# Minibinder substitutions against a DUF6966 domain-containing protein

The target is a DUF6966 domain-containing protein.

Target sequence: MKNEIKITVINIISTLSSNDEIAWANAFEAAGTALDSHYHDSLLSLKRFYGGIGSFNDVVLHNNGIPLIAENNKLDALRHTLYEQLEKAMCEENL

Starting binder sequence: SSADDLTPGGPNSPAMRALRAQAQEMMDELHRMAKNAKSDEEKLEVLQAKYLLRQFVKAVFGD

This is the structural model for those sequences.
Amino acid sequence: MKNEIKITVINIISTLSSNDEIAWANAFEAAGTALDSHYHDSLLSLKRFYGGIGSFNDVVLHNNGIPLIAENNKLDALRHTLYEQLEKAMCEENL
Amino acid sequence: SSADDLTPGGPNSPAMRALRAQAQEMMDELHRMAKNAKSDEEKLEVLQAKYLLRQFVKAVFGD
């Protein structure tokens, strides 16, 4: 699961960065960097991005307030993939 | 930065926490509507509403 999660996180960072969501891209980079050395802490950090109002789930990619359909579809797919990977990994690690 | 402040009238007051919960319910419904959208036009309308709600949340709660 670790290598699959890293690939998904890299794609999320790329999508966020190219759509001016720099703060979220930086948050994912920090959590992703820890996947090799602090795997459990990284999984918990990534999972917490999905909580509540104002979380990663609420991000809408836009250009000057106009949503970008294709970019949001891409982010939605990546967001779903990462969530499923995290659930599986946390189960495997008894988290 | 509105963490743990429960002062009446503050950003984490009971009234503001209730408003935050209502905003969460609205966002959850918009997530569902975006998933169920049958066209790009419908999806765009829902994403417009989600964007505006997110801006409201940032303005009111500092998120």
């Amino acid at each position: 699961m670790k290598n699959e999660i890293k690939i998904t996180v890299i794609n999320i960072i790329s999508t966020l960065s190219s759509n001016d969501e720099i703060a979220w891209a930086n948050a994912f980079e920090a959590a992703g960097t820890a996947l090799d050395s602090h795997y459990h802490d990284s999984l918990l950090s990534l999972k917490r991005f999905y909580g509540g109002i104002g979380s990663f789930n609420d991000v809408v990619l836009h250009n000057n307030g106009i949503p970008l359909i294709a970019e949001n579809n891409k982010l939605d797919a990546l967001r779903h993939t990462l969530y499923e990977q995290l659930e599986k990994a946390m189960c495997e690690e008894n988290l | 930065s509105s963490a743990d402040d429960l002062t009446p009238g503050g950003p984490n007051s009971p009234a503001m926490r209730a408003l935050r919960a209502q905003a969460q319910e609205m966002m959850d419904e918009l997530h569902r509507m975006a998933k169920n959208a049958k066209s790009d036009e419908e999806k765009l309308e829902v994403l417009q509403a989600k964007y505006l709600l997110r801006q409201f949340v940032k303005a009111v709660f500092g998120d």

The structures and binding effects described here come from computational prediction, not from measurement.

## S1N

Engineered into the starting design, the S1N substitution is predicted to preserve binding to the target. Position 1 is the tip of the binder's N-terminal loop, where neither serine nor asparagine keeps up a contact with the target. The starting design remains the running best.

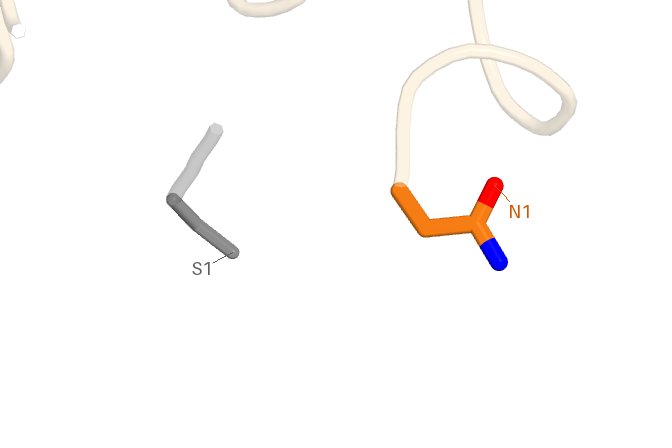
Binder S1N, with the old side chain in gray and the new in orange; target residues, blue in close-ups, are too distant to appear here. Only one of the repeated predictions is pictured each time, with dashes for its possible hydrogen bonds; some don't hold up in repeat predictions, and the text doesn't count them.

## A34L

Once A34L is made, the binder is expected to grip the target more tightly than the running best does. Position 34 lies in the binder's first helix and makes no lasting target contact as alanine or leucine. Elsewhere, binder L47 now rests against target I69, while binder K43 loses its salt bridge to target D76. The larger side chain may adjust how the binder's helices sit together, which would make the benefit indirect. A34L is carried forward.

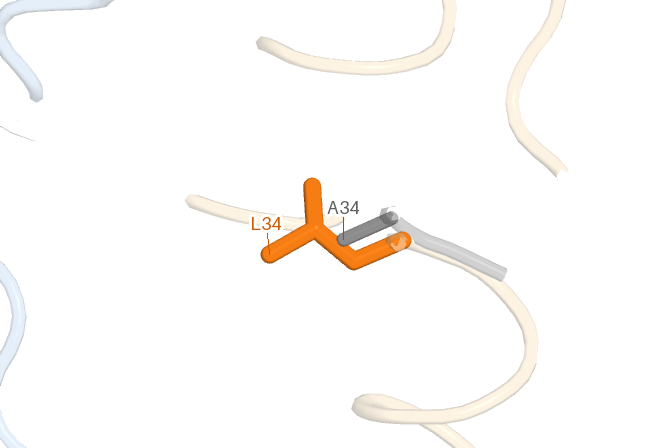
Binder A34L, with no target residue near enough to show.

## K50E

Our model suggests that K50E severely hinders recognition of the target. In the running best, K50 on the binder's second helix donates a hydrogen bond to the backbone of target N57 and lies against target V60. With glutamate, no reliable bound arrangement emerges. A carboxylate cannot donate that bond, and it may also be repelled by the neighboring target D58. Lysine stays.

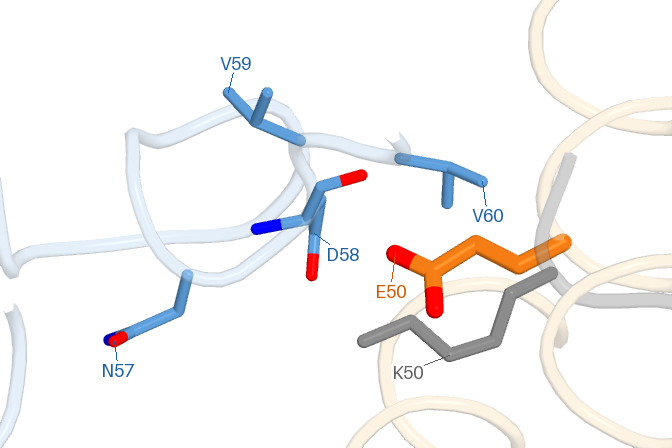
Binder K50E beside target N57, D58, V59 and V60.

## Q24W and Y51G

Predicted affinity for the variant with Q24W and Y51G drops far below that of the running best. Beforehand, Q24 in the binder's first helix sits against target I53, and Y51 in the second helix spans target V60, H62 and G65. The variant cannot be placed on the target with confidence, so its contacts are unknown. Glycine removes a broad aromatic surface and tends to destabilize helices, while tryptophan may be too bulky beside target I53. Either could be responsible, and neither is kept.

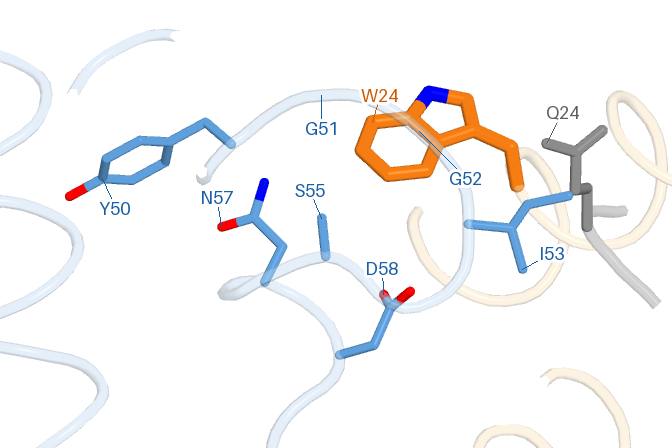
Binder Q24W with nearby target residues, including G52, I53, N57 and D58.

## T7G and E45K

With T7G and E45K in place, the binder is predicted to outperform the running best. Neither position 7, in the binder's N-terminal loop, nor position 45, in its second helix, engages the target steadily before or after. However, binder H31 now leans on target N57 and hydrogen-bonds to its backbone. Altered loop flexibility or surface charge might favor that fit, but the effects of the two substitutions cannot be separated. Both join A34L in the running best.

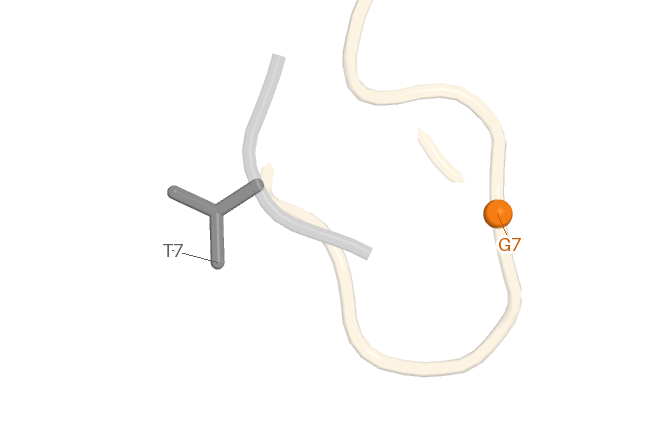
Binder T7G, with the earlier binder overlaid on the new pose and no target residue in range.

## L44V

Carrying L44V, the binder is greatly impaired in predicted binding relative to the running best. L44, in the binder's second helix, covers P67 and I69 of the target. Valine still meets target I69 but no longer reaches the proline. It is shorter than leucine and branches closer to the backbone, so the result suggests that this nonpolar patch needs a particular shape as well as hydrophobicity. Leucine is retained.

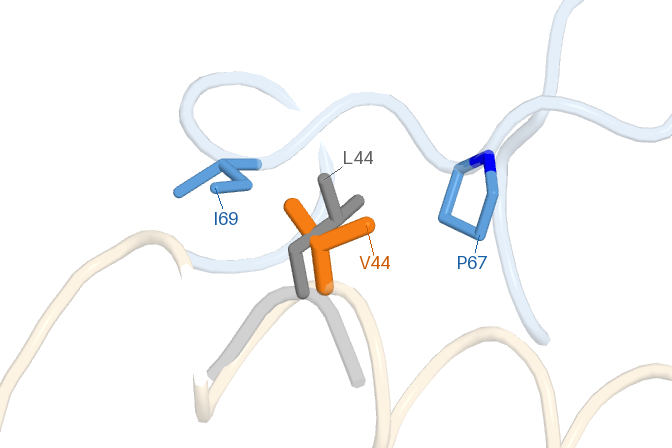
Binder L44V beside target P67 and I69.

## K50T

Introduced into the running best, K50T loosens modelled binding to the target. Here binder K50 hydrogen-bonds to the backbone of target N57 and lies along target D58 and V60, close to the like charge of target R79. Threonine keeps only the contact with V60.

Elsewhere, binder H31 gains a hydrogen bond to target D58 and binder L47 meets target V60, but binder D40 and L47 both let go of target I69. Lysine's reach and backbone hydrogen bond appear to be worth more than relief from the nearby positive charge. K50T is dropped.

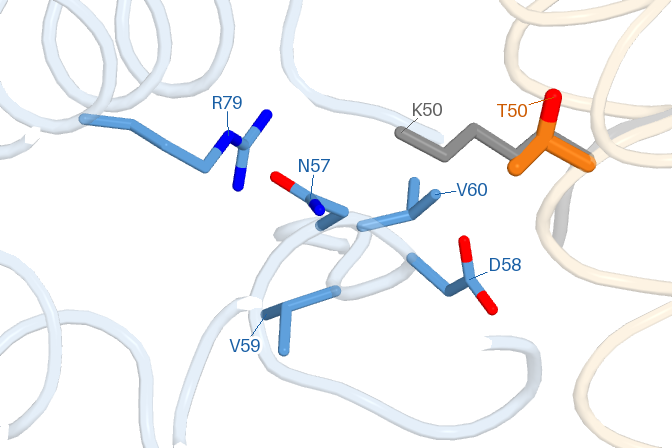
Binder K50T with target N57, D58, V59, V60 and R79.

## K35D

Once K35D is made, the binder is expected to hold the target about as tightly as the running best does. Neither lysine nor aspartate at this site in the binder's first helix has a regular partner on the target, which probably explains why a charge reversal is tolerated. The running best keeps K35.

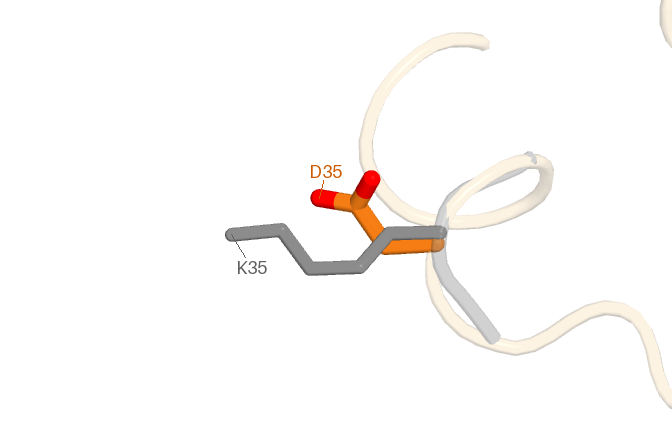
Binder K35D, with no target residue close enough to draw.

## D63V

Our model suggests that D63V enhances recognition of the target. The aspartate, at the end of the binder's C-terminal loop, only grazes target I53 and G54, whereas valine settles against G54. A glycine leaves its backbone open to close approach, and a small nonpolar side chain can plausibly cover it without the cost of stripping water from a charge. D63V becomes part of the running best.

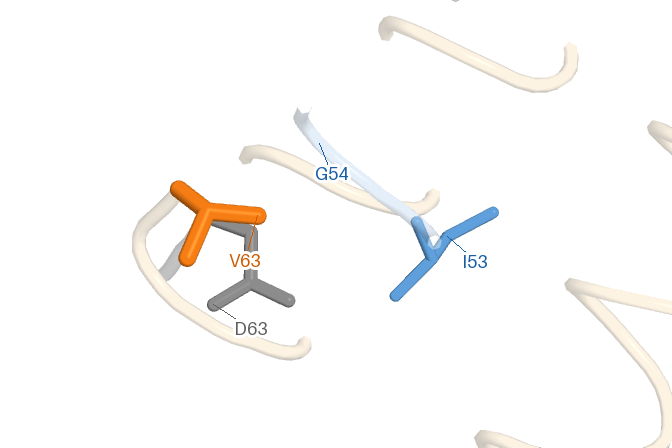
Binder D63V beside target I53 and G54.

## M27K and K43L

Predicted affinity goes down when M27K and K43L are added to the running best. M27, in the binder's first helix, lies against target I53 and D58. Lysine keeps that packing and adds a salt bridge to target D58 and a hydrogen bond to the backbone of target G52. In the second helix, K43L trades a hydrogen bond to target N73 for nonpolar contact with target I69.

Binder R54 also picks up contact with target D58. However, binder R20 leaves target I53, and binder Q24 loses its contact with target G52 and its hydrogen bond to the I53 backbone. The new interactions seem not to repay those lost, although neither substitution can be blamed alone. The pair is not kept.

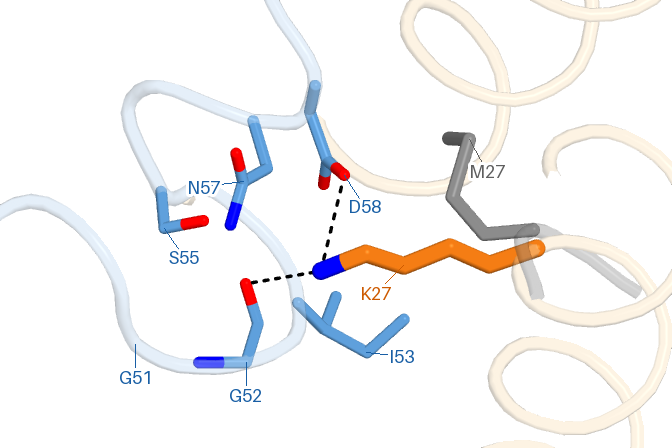
Binder M27K with nearby target residues, including G52, I53 and D58.

## L44I and K50H

With L44I and K50H in place, the binder is predicted to underperform the running best by a wide margin. Both sit in the binder's second helix. Isoleucine touches target P67 and I69, as leucine does. Histidine stays against target D58 and V60 and avoids the charge pairing with target R79, but lacks the hydrogen bond to the backbone of target N57. Binder Q24 also loses touch with target G52.

The missing hydrogen bond echoes K50T, while isoleucine shares valine's branching near the backbone and may fit less well despite reaching the same partners. Either or both could contribute, and neither is carried forward.

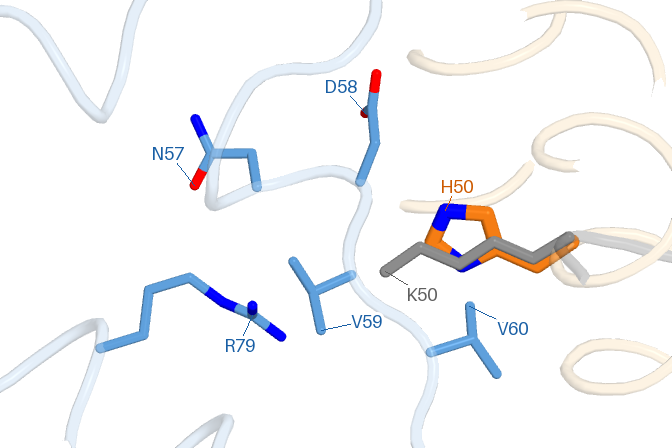
Binder K50H with target N57, D58, V59, V60 and R79.

## R20V

Carrying R20V, the binder is essentially unchanged in predicted binding relative to the running best. R20, in the binder's first helix, rests on target I53, which the shorter valine only brushes. This contact appears dispensable, perhaps because binder Q24, M27 and V57 also surround that isoleucine. The running best keeps R20.

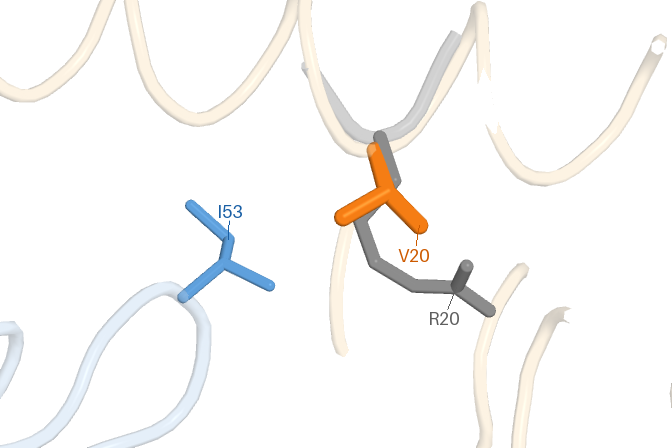
Binder R20V beside target I53.

## D40M

Engineered into the running best, D40M is predicted to loosen binding to the target. Position 40, near the start of the binder's second helix, touches target I69 as either aspartate or methionine, so the contacts do not explain the loss. One possibility is that aspartate stabilizes the helix, as negative charges near a helix's N-terminus often do. D40 stays.

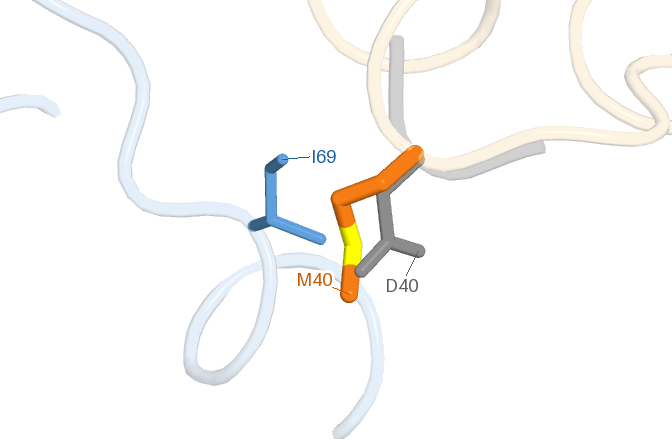
Binder D40M beside target I69.

## S1N on the current running best

Once S1N is made in this later background, the binder is expected to grip the target about as tightly as the running best does. The binder's first residue again has no persistent target contact with either side chain. Serine is retained.

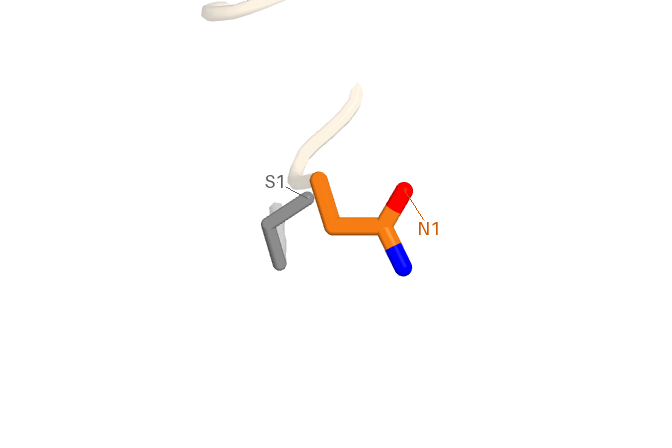
Binder S1N, with no target residue within drawing distance.

## L52D

Our model suggests that L52D has little effect on recognition of the target. Although it follows binder Y51 in the second helix, position 52 forms no stable target contact as leucine or aspartate. Successive helical side chains point about 100 degrees apart, so the new charge probably faces away from the interface. The running best is unchanged.

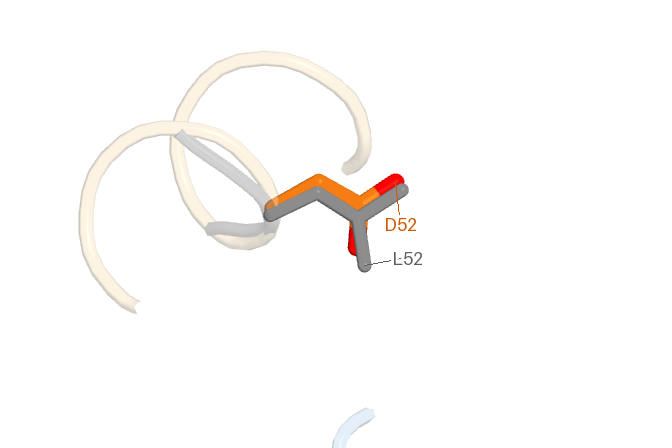
Binder L52D, with no target residue near enough to appear.

## K50M and V63D

Predicted affinity for the variant with K50M and V63D falls below that of the running best. Methionine in the binder's second helix only skims target V60, giving up lysine's packing against target D58 and its hydrogen bond to the backbone of target N57. V63D restores the starting aspartate in the C-terminal loop, which leaves target G54 and makes only glancing contact with target I53.

Binder H31 gains a hydrogen bond to target D58 and binder L47 reaches target V60, as with K50T, while binder Q24 parts from target G52. Because V63D undoes an earlier predicted gain, the cost of methionine itself is uncertain. Neither substitution is kept.

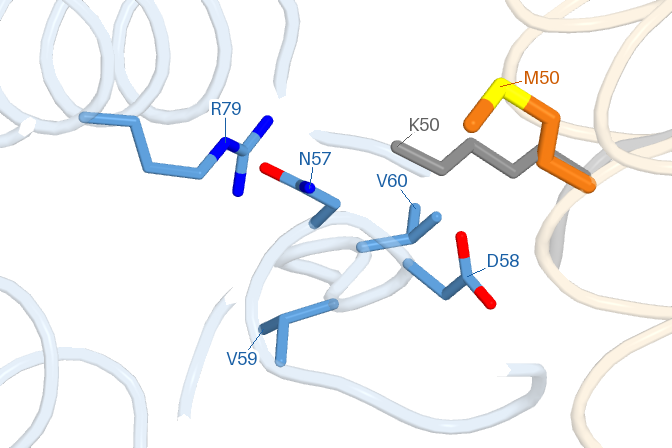
Binder K50M with target N57, D58, V59, V60 and R79.

## M16G

With M16G in place, the binder is predicted to roughly match the running best. Position 16, in the binder's first helix, has no sustained contact with the target before or after. Glycine can weaken a helix, but no such cost shows in the computed binding. M16G is not carried forward.

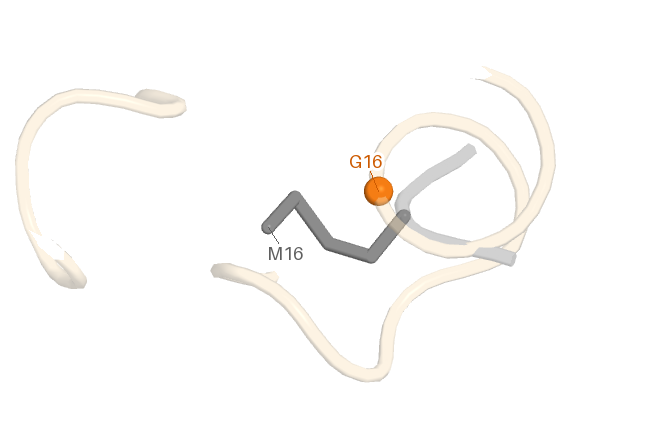
Binder M16G, with no target residue in drawing range.

## The overall best design

The best design combines T7G, A34L, E45K and D63V. It is predicted to bind far better than the starting design, and its interface is modelled with confidence.

Final binder sequence: SSADDLGPGGPNSPAMRALRAQAQEMMDELHRMLKNAKSDEEKLKVLQAKYLLRQFVKAVFGV

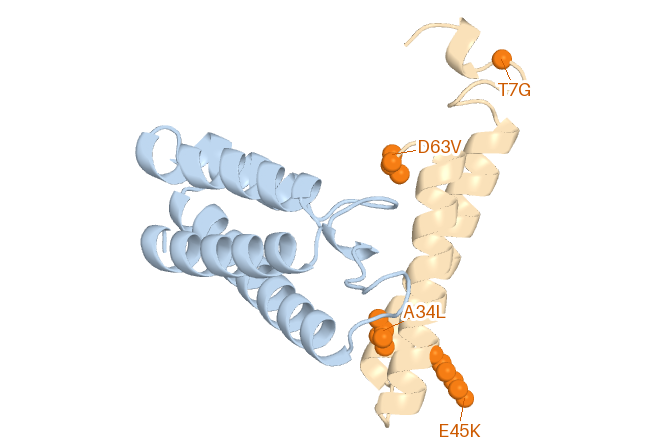
The whole final complex, with the target in pale blue, the binder in pale orange and side chains that differ from the start as orange spheres.

## What this target wants from a binder

The predictions favor well-fitted nonpolar packing combined with hydrogen bonds to the target's backbone. The clearest preferences are leucine at binder position 44, covering target P67 and I69 alongside binder L47, and lysine at position 50, long enough to lie on target V60 and bond to the backbone of target N57. A small nonpolar residue at binder position 63 suits target G54.

Other modelled contacts are not tested singly. Binder A23, Q24, M27 and V57 gather around target I53, with Q24 bonding to its backbone, and the aromatic binder Y51 spans target V60, H62 and G65. Binder H31, K43 and Q48 hydrogen-bond to target N57, N73 and G65 respectively, and binder R54 forms a salt bridge with target E21. Away from direct contact, the predictions favor binder L34 and the G7 and K45 pair, and tolerate the substitutions tried at positions 1, 16, 35 and 52.

They disfavor valine at binder position 44, an acidic or short side chain at 50, and methionine at 40. They also disfavor the pairs Q24W with Y51G, L44I with K50H, and M27K with K43L, the last despite its added salt bridge.